# Side-chain edits in a minibinder against a Panacea domain-containing protein

The target was a Panacea domain-containing protein from Hyphomicrobiales.

Target sequence: MDKEKAVEALVYIAREFPRVGRFHASKILYFAERKHLREYGRPIVGDRYIAMENGPVPSFAYDVLRGTVVPDDRELVIGALRQNDRFRHPAYEAEREPDLDVFSATDIECLNWAIEHCRLKTFGAISDETHTHVAWDRARLNGPMSFDDFMDGADPDVVEDAEEFASYGVL

Starting binder sequence: MESEEERRRRVREFRRALREVLALFREGREVIEEAKRRGKPSPRFRRFLRKILRFIEKHPKEFIPYQFRKFARFVERRERR

A model of the two together, with the target as the first chain:
């Protein structure tokens, strides 16, 4: 996974959706990642997803949103997001412009789609939708969601490319 | 605004470029394994680097993996004439 790209994706989401909540930001990343994997054959960020009660949660990105990243990762997140504590649920604003050089045009397409998919939907509507996804449904509650289940029902040629891409660690 | 046909062409082009990336990943793995077996750099290493740079020149920036762009900058900084 690409931690720098994860932070830039959150900055991008918060710029395009000011005062986005933690739940919405997490699900926007999930929907964008799922769409890019299934249509283009690679992840955007490649975060690890956990099947929580209210839907999929990206492990690293959620730690960024919670302010709970490990000390080694703190420099990545400095000056990225501002948390607004005035509301019952945390809301986020971008502290700076995202570095768009980390994104392909297809990454941005999927992020934009996911923002529009989620911005006018309630917590419950989004949660219910994610519960119908095989990747959430087959995972143990609070357990890891599998790559194969993200790709369930996707074009076999796309699945093959994505499986090979996932098999590489370092270039 | 992108038409449906333009979108399908972009998807095809992206996926074609992705398959070239995967072929380069496969070669890179072979180069690394050869270096391990020899206990020193593979003689194929420079040719492999030139293939990555050629891929970057061939494709729109928007289709180039970020990892390749970071790698190219590293190589350019270290290169001497």
């Amino acid at each position: 996974m690409d931690k720098e790209k994860a932070v830039e994706a959150l900055v991008y989401i918060a710029r395009e959706f000011p005062r986005v909540g933690r739940f919405h930001a997490s699900k926007i990343l999930y929907f964008a990642e799922r769409k890019h994997l299934r249509e283009y054959g690679r992840p955007i960020v490649g975060d690890r997803y956990i099947a929580m009660e209210n839907g999929p949660v990206p492990s690293f990105a959620y730690d960024v949103l919670r302010g709970t990243v490990v000390p080694d990762d703190r420099e990545l997140v400095i000056g990225a997001l501002r948390q607004n504590d005035r509301f019952r649920h945390p809301a986020y604003e971008a502290e700076r412009e995202p570095d768009l050089d980390v994104f392909s045009a297809t990454d941005i397409e999927c992020l934009n789609w996911a923002i529009e998919h989620c911005r006018l939907k309630t917590f419950g509507a989004i949660s219910d939708e994610t519960h119908t996804h095989v990747a959430w449904d087959r995972a143990r509650l609070n357990g890891p969601m599998s790559f194969d289940d993200f790709m369930d029902g996707a074009d076999p040629d796309v699945v093959e490319d994505a499986e090979e891409f996932a098999s590489y660690g370092v270039l | 605004m992108e038409s449906e046909e333009e979108r399908r062409r972009r998807v095809r082009e992206f996926r074609r470029a992705l398959r070239e990336v995967l072929a380069l990943f496969r070669e890179g793995r072979e180069v690394i394994e050869e270096a391990k077996r020899r206990g020193k750099p593979s003689p194929r290493f420079r040719r492999f680097l030139r293939k990555i740079l050629r891929f970057i020149e061939k494709h729109p920036k928007e289709f180039i993996p970020y990892q390749f762009r970071k790698f190219a900058r590293f190589v350019e900084r270290r290169e001497r004439r």

All structures and binding outcomes were computed predictions, untested by experiment.

## 1. p.Glu62Ala

Once p.Glu62Ala was in the binder's loop, predicted affinity was higher than that of the starting design. Glu62 had rested against target Ala105. Ala62 touched both Ser104 and Ala105 of the target and hydrogen-bonded to them through its backbone. Removing an acidic side chain may have let the loop settle closer to this acidic surface. The variant became the incumbent, the best design so far and the basis for the next edit.

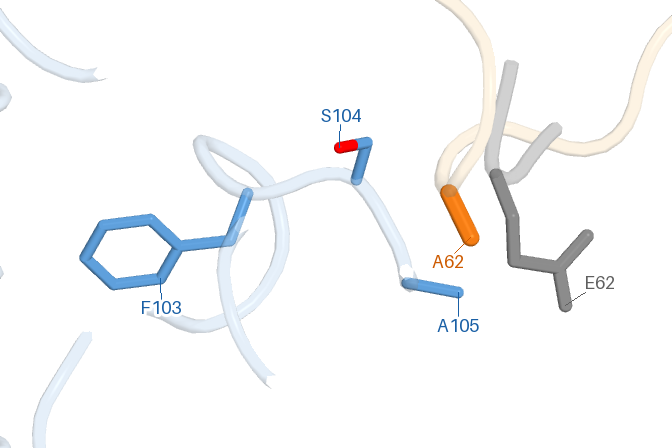
The p.Glu62Ala site, with the old side chain in gray, the new one in orange and target Phe103, Ser104 and Ala105 in blue. In every panel, a dashed line is a polar contact in that particular model; the description keeps to bonds found in a majority of the models.

## 2. p.Leu18Phe

The binder with p.Leu18Phe, in helix 1, was predicted to bind more avidly than the incumbent. Phe18 kept the leucine's contacts with target Gly41 and Phe165 and also reached Arg42. The larger ring probably filled this site better, outweighing the contacts that binder Arg15 lost with target Asp157, Val158 and Asp161. The edit was carried forward.

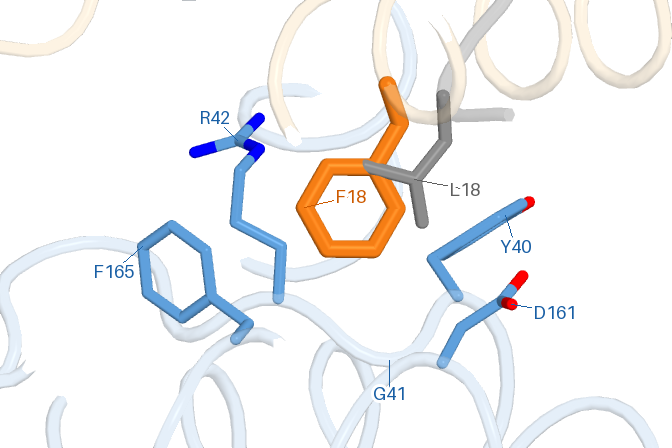
The p.Leu18Phe site with target Tyr40, Gly41, Arg42, Asp161 and Phe165.

## 3. p.Lys70Gln

Under p.Lys70Gln, in helix 3, modelled affinity hardly moved. Although Lys70 had paired with target Glu4 in the starting design, it had no stable partner in the incumbent, and glutamine found none either. The charge appeared dispensable in this setting, and the incumbent stayed.

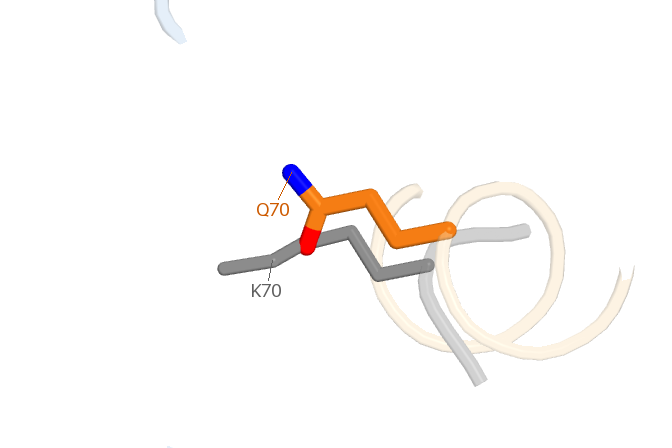
The p.Lys70Gln site, with no target residue near enough to be drawn.

## 4. p.Lys61Phe

With p.Lys61Phe in the loop, predicted affinity was far lower. Lys61 had formed a salt bridge with target Asp99 and lain against Asp101 and Val102, whereas phenylalanine only grazed Asp101. Among other rearrangements, binder Ala62 lost a backbone hydrogen bond to target Asp101. An uncharged ring seemed a poor match for this acidic patch, and the edit was dropped.

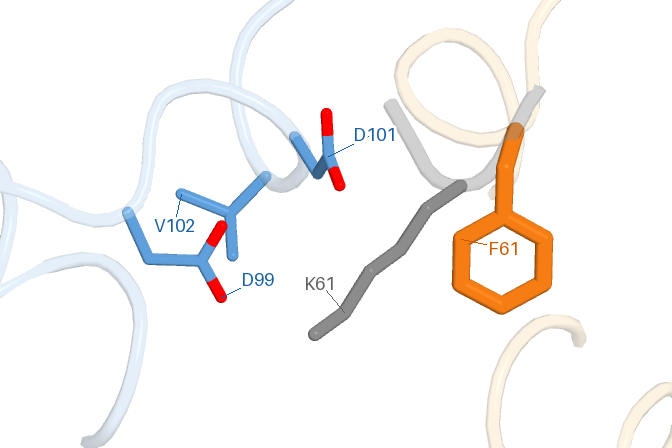
The p.Lys61Phe site with target Asp99, Asp101 and Val102.

## 5. p.Ile64Pro

The binder carrying the loop edit p.Ile64Pro was expected to bind more tightly than the incumbent. Ile64 had made no persistent contact, but Pro64 sat against target Val102, Phe103 and Ser104. The binder shifted on the target, and its Lys61 gained a backbone hydrogen bond to target Ala105, while helix 1 exchanged some contacts. Proline restricts the backbone and may have held the loop in a complementary shape. This variant became the incumbent.

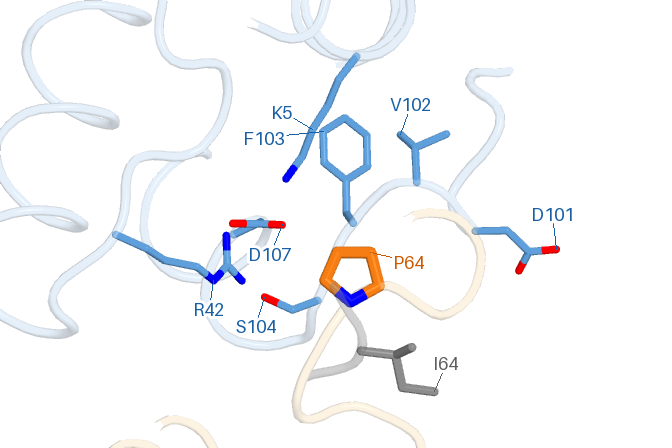
The p.Ile64Pro site, with the old binder laid onto the new pose and target residues including Arg42, Val102, Phe103 and Ser104.

## 6. p.Arg19Asn

Under p.Arg19Asn, in helix 1, computed affinity moved sharply downward. Arg19 had formed a salt bridge with target Asp161, which the shorter, neutral asparagine scarcely reached. Binder Phe18 also lost contact with target Arg42. The position probably needed arginine's length, its charge or both, and Arg19 was retained.

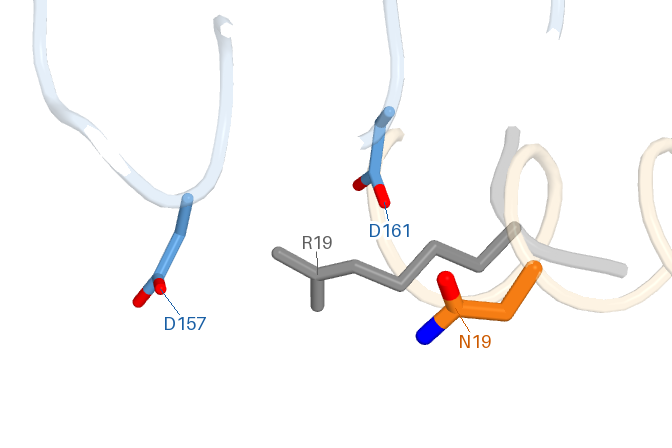
The p.Arg19Asn site with target Asp157 and Asp161.

## 7. p.Pro64Phe

Once p.Pro64Phe was in the loop, predicted affinity was much lower. Proline's packing against target Val102, Phe103 and Ser104 gave way to a glancing contact with Arg42. Binder Lys61 lost its backbone bond to target Ala105, and binder Phe63 came away from target Arg42 and Phe165. Since both isoleucine and phenylalanine fared worse than proline, loop shape probably mattered more than hydrophobic bulk. Pro64 stayed.

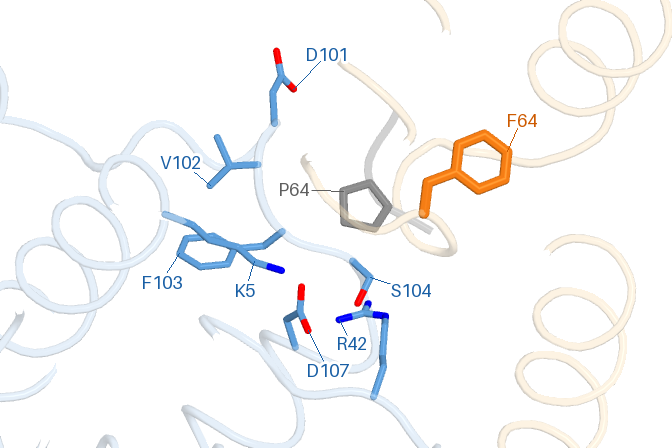
The p.Pro64Phe site with target residues including Arg42, Val102, Phe103 and Ser104.

## 8. p.Arg15Val

The binder with p.Arg15Val, in helix 1, was predicted to bind far less avidly than the incumbent. Arg15 had hydrogen-bonded to the backbone of target Asp157, touched Val158 and formed a salt bridge with Asp161. The variant could not be placed reliably on the target, so its contacts were unknown. Loss of a long cation beside acidic residues was a plausible cause, and the edit was discarded.

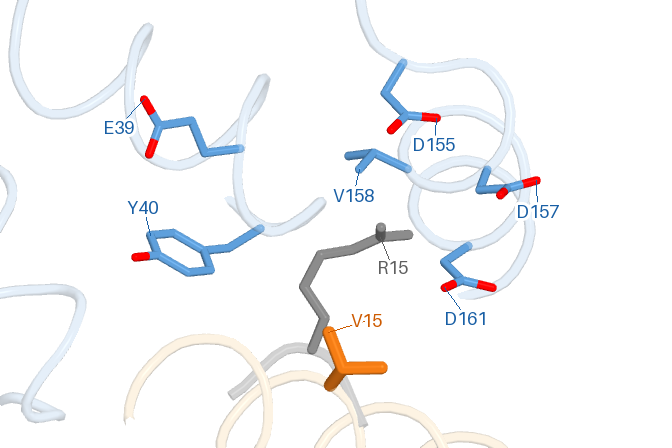
The p.Arg15Val site with target residues including Asp155, Asp157, Val158 and Asp161.

## 9. p.Tyr66Arg

Under p.Tyr66Arg, in helix 3, modelled affinity moved upward. Tyr66 had hydrogen-bonded to target Asp2 and touched Val102. Arg66 kept the Val102 contact, formed salt bridges with target Glu4, Asp99 and Asp101, and made a backbone hydrogen bond with Asp101. Binder Pro65 and Arg69 also engaged target Asp101, although binder Lys70 lost a salt bridge it had by then formed with target Asp2. A positive charge apparently suited this cluster of carboxylates, and the edit was carried forward.

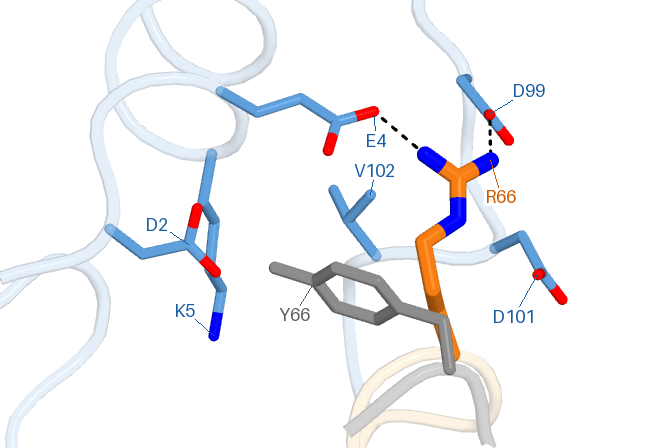
The p.Tyr66Arg site with target Asp2, Glu4, Lys5, Asp99, Asp101 and Val102.

## 10. p.Phe63Asn

With p.Phe63Asn in the loop, computed affinity was far lower. Phe63 had packed against target Arg42 and Phe165, while asparagine merely brushed Arg42. Its binder neighbours also lost contacts, Lys61 its backbone bond to target Ala105 and Pro64 its packing against target Arg42. The ring may have anchored the loop in a way that a small polar side chain could not. The incumbent was kept.

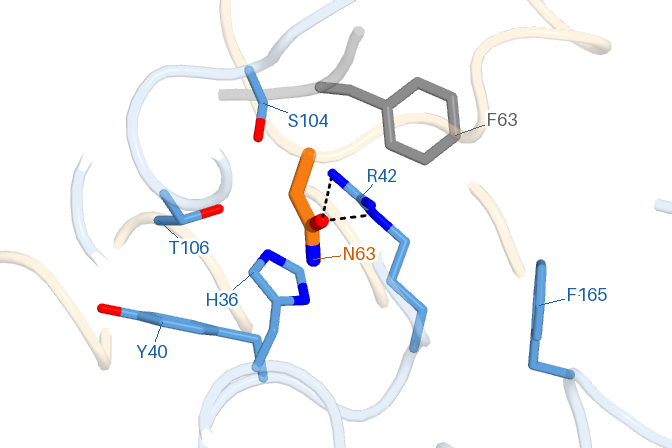
The p.Phe63Asn site with target residues including Tyr40, Arg42 and Phe165.

## 11. p.Arg15Phe

The binder with p.Arg15Phe, in helix 1, was expected to bind much more weakly than the incumbent. Arg15 now paired with target Asp155 and lay against Val158, and replacing it again left no dependable model of the complex. Neither a small nor a large hydrophobic residue had substituted for arginine, which suggested that its charge and hydrogen bonding mattered more than size. The edit was dropped.

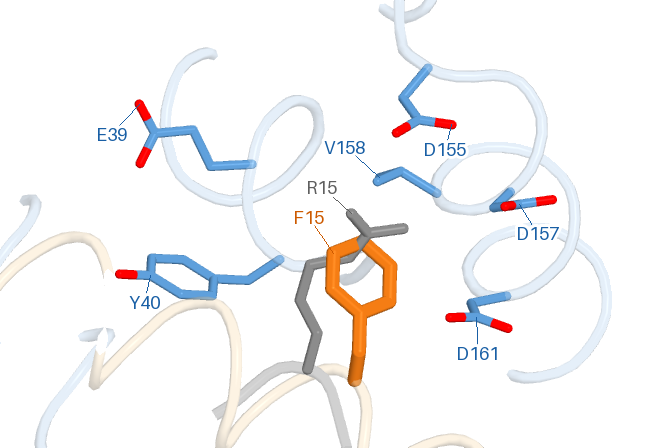
The p.Arg15Phe variant laid onto the earlier design's pose, with target residues including Asp155, Asp157, Val158 and Asp161.

## 12. p.Ile52Leu

Under p.Ile52Leu, in helix 2, predicted affinity fell steeply. Neither side chain made lasting contact with the target, so direct contacts did not explain the result. Elsewhere, binder Phe14, Arg19 and Pro64 lost packing against target Ala105, Asp161 and Arg42, respectively, while binder Phe71 gained contact with target Val170. Altered packing within the binder was one possible cause. Ile52 was retained.

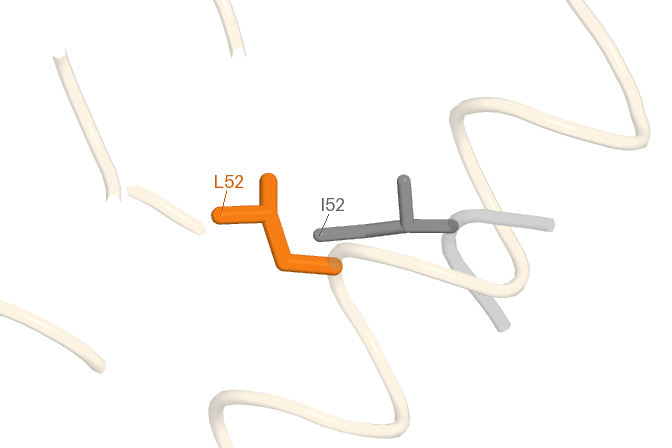
The p.Ile52Leu site, with no target residue close enough to appear.

## 13. p.Val11Ile

Once p.Val11Ile was in helix 1, modelled affinity was essentially unchanged. Both branched side chains rested on target Tyr40, and the extra carbon of isoleucine reached no new partner. The incumbent kept Val11.

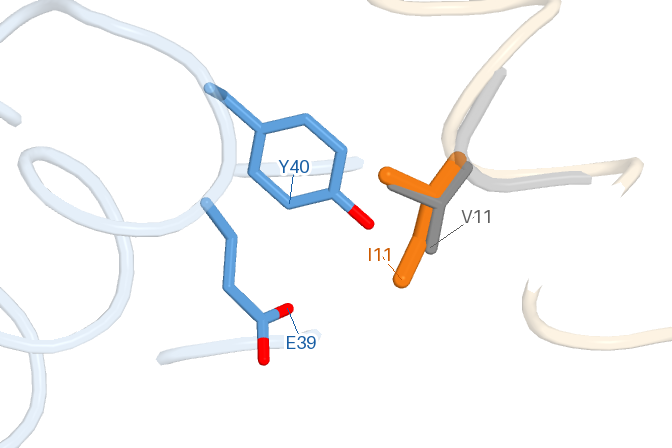
The p.Val11Ile site with target Glu39 and Tyr40.

## 14. p.Phe71Tyr

The binder with p.Phe71Tyr, in helix 3, was predicted to bind about as avidly as the incumbent. Either ring lay against target Leu171, and the added hydroxyl made no hydrogen bond to the target. The edit was not adopted.

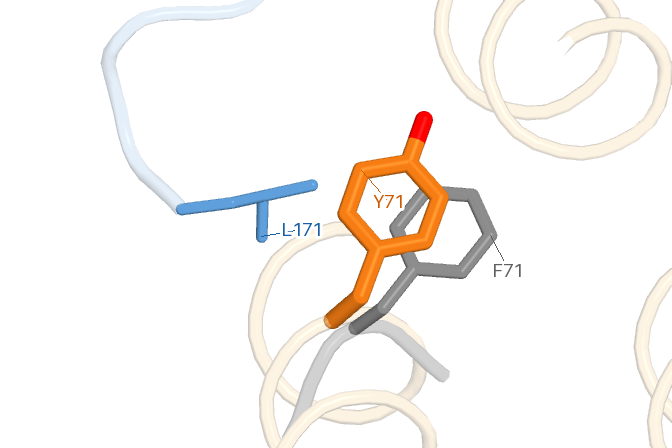
The p.Phe71Tyr site with target Leu171.

## 15. p.Phe74Trp

Under p.Phe74Trp, also in helix 3, computed affinity stayed about level. Phe74 had touched target Leu171, whereas tryptophan touched the adjacent Val170. One hydrophobic contact seemed to have replaced another of similar value, and the incumbent stood.

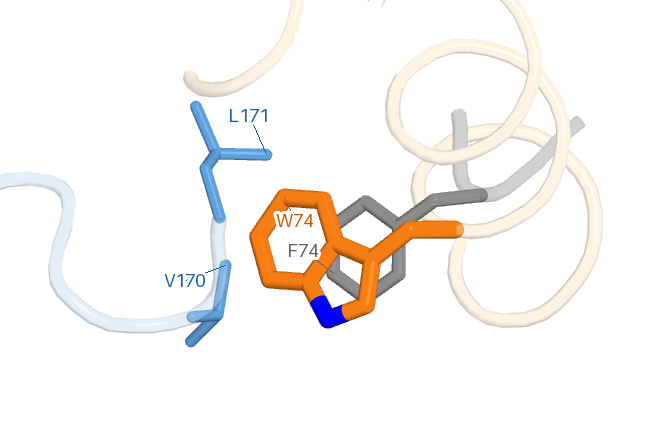
The p.Phe74Trp site with target Val170 and Leu171.

## Final design and interface preferences

The best design overall was p.Leu18Phe/p.Glu62Ala/p.Ile64Pro/p.Tyr66Arg. It was predicted to bind far better than the starting design, and its interface was modelled with confidence.

Final binder sequence: MESEEERRRRVREFRRAFREVLALFREGREVIEEAKRRGKPSPRFRRFLRKILRFIEKHPKAFPPRQFRKFARFVERRERR

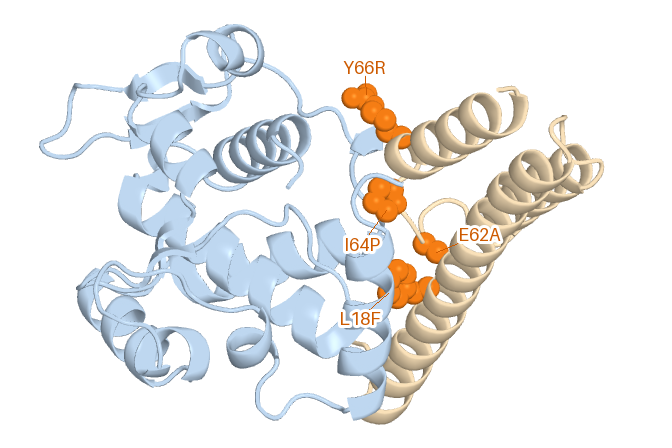
The whole final complex, with the target in pale blue, the binder in pale orange and the side chains that differ from the start as orange spheres.

The predictions favored a hydrophobic centre flanked by positive charge. Aromatic rings at binder positions 18 and 63 suited the surface around target Arg42 and Phe165. Binder Phe14, Leu22 and Phe25 extended the packing toward target Tyr40 and Tyr168, although they were never varied. Conservative edits at binder positions 11, 71 and 74 were tolerated without gain.

Around that centre, the predictions favored arginine at binder positions 15 and 19, facing target Asp155 and Asp161, and at position 66, facing target Glu4, Asp99 and Asp101. In the binder's loop, they favored lysine over phenylalanine at 61, alanine over glutamate at 62 and proline at 64, probably because these let the loop lie closely along target Phe103 to Ala105.

The changes to avoid, by the same predictions, were neutral replacements for binder Arg15, Arg19 or Lys61, a small polar residue at 63 and a bulky hydrophobic one at 64. Binder Ile52 was also best preserved, since even leucine carried a large predicted cost at a position with no direct hold on the target.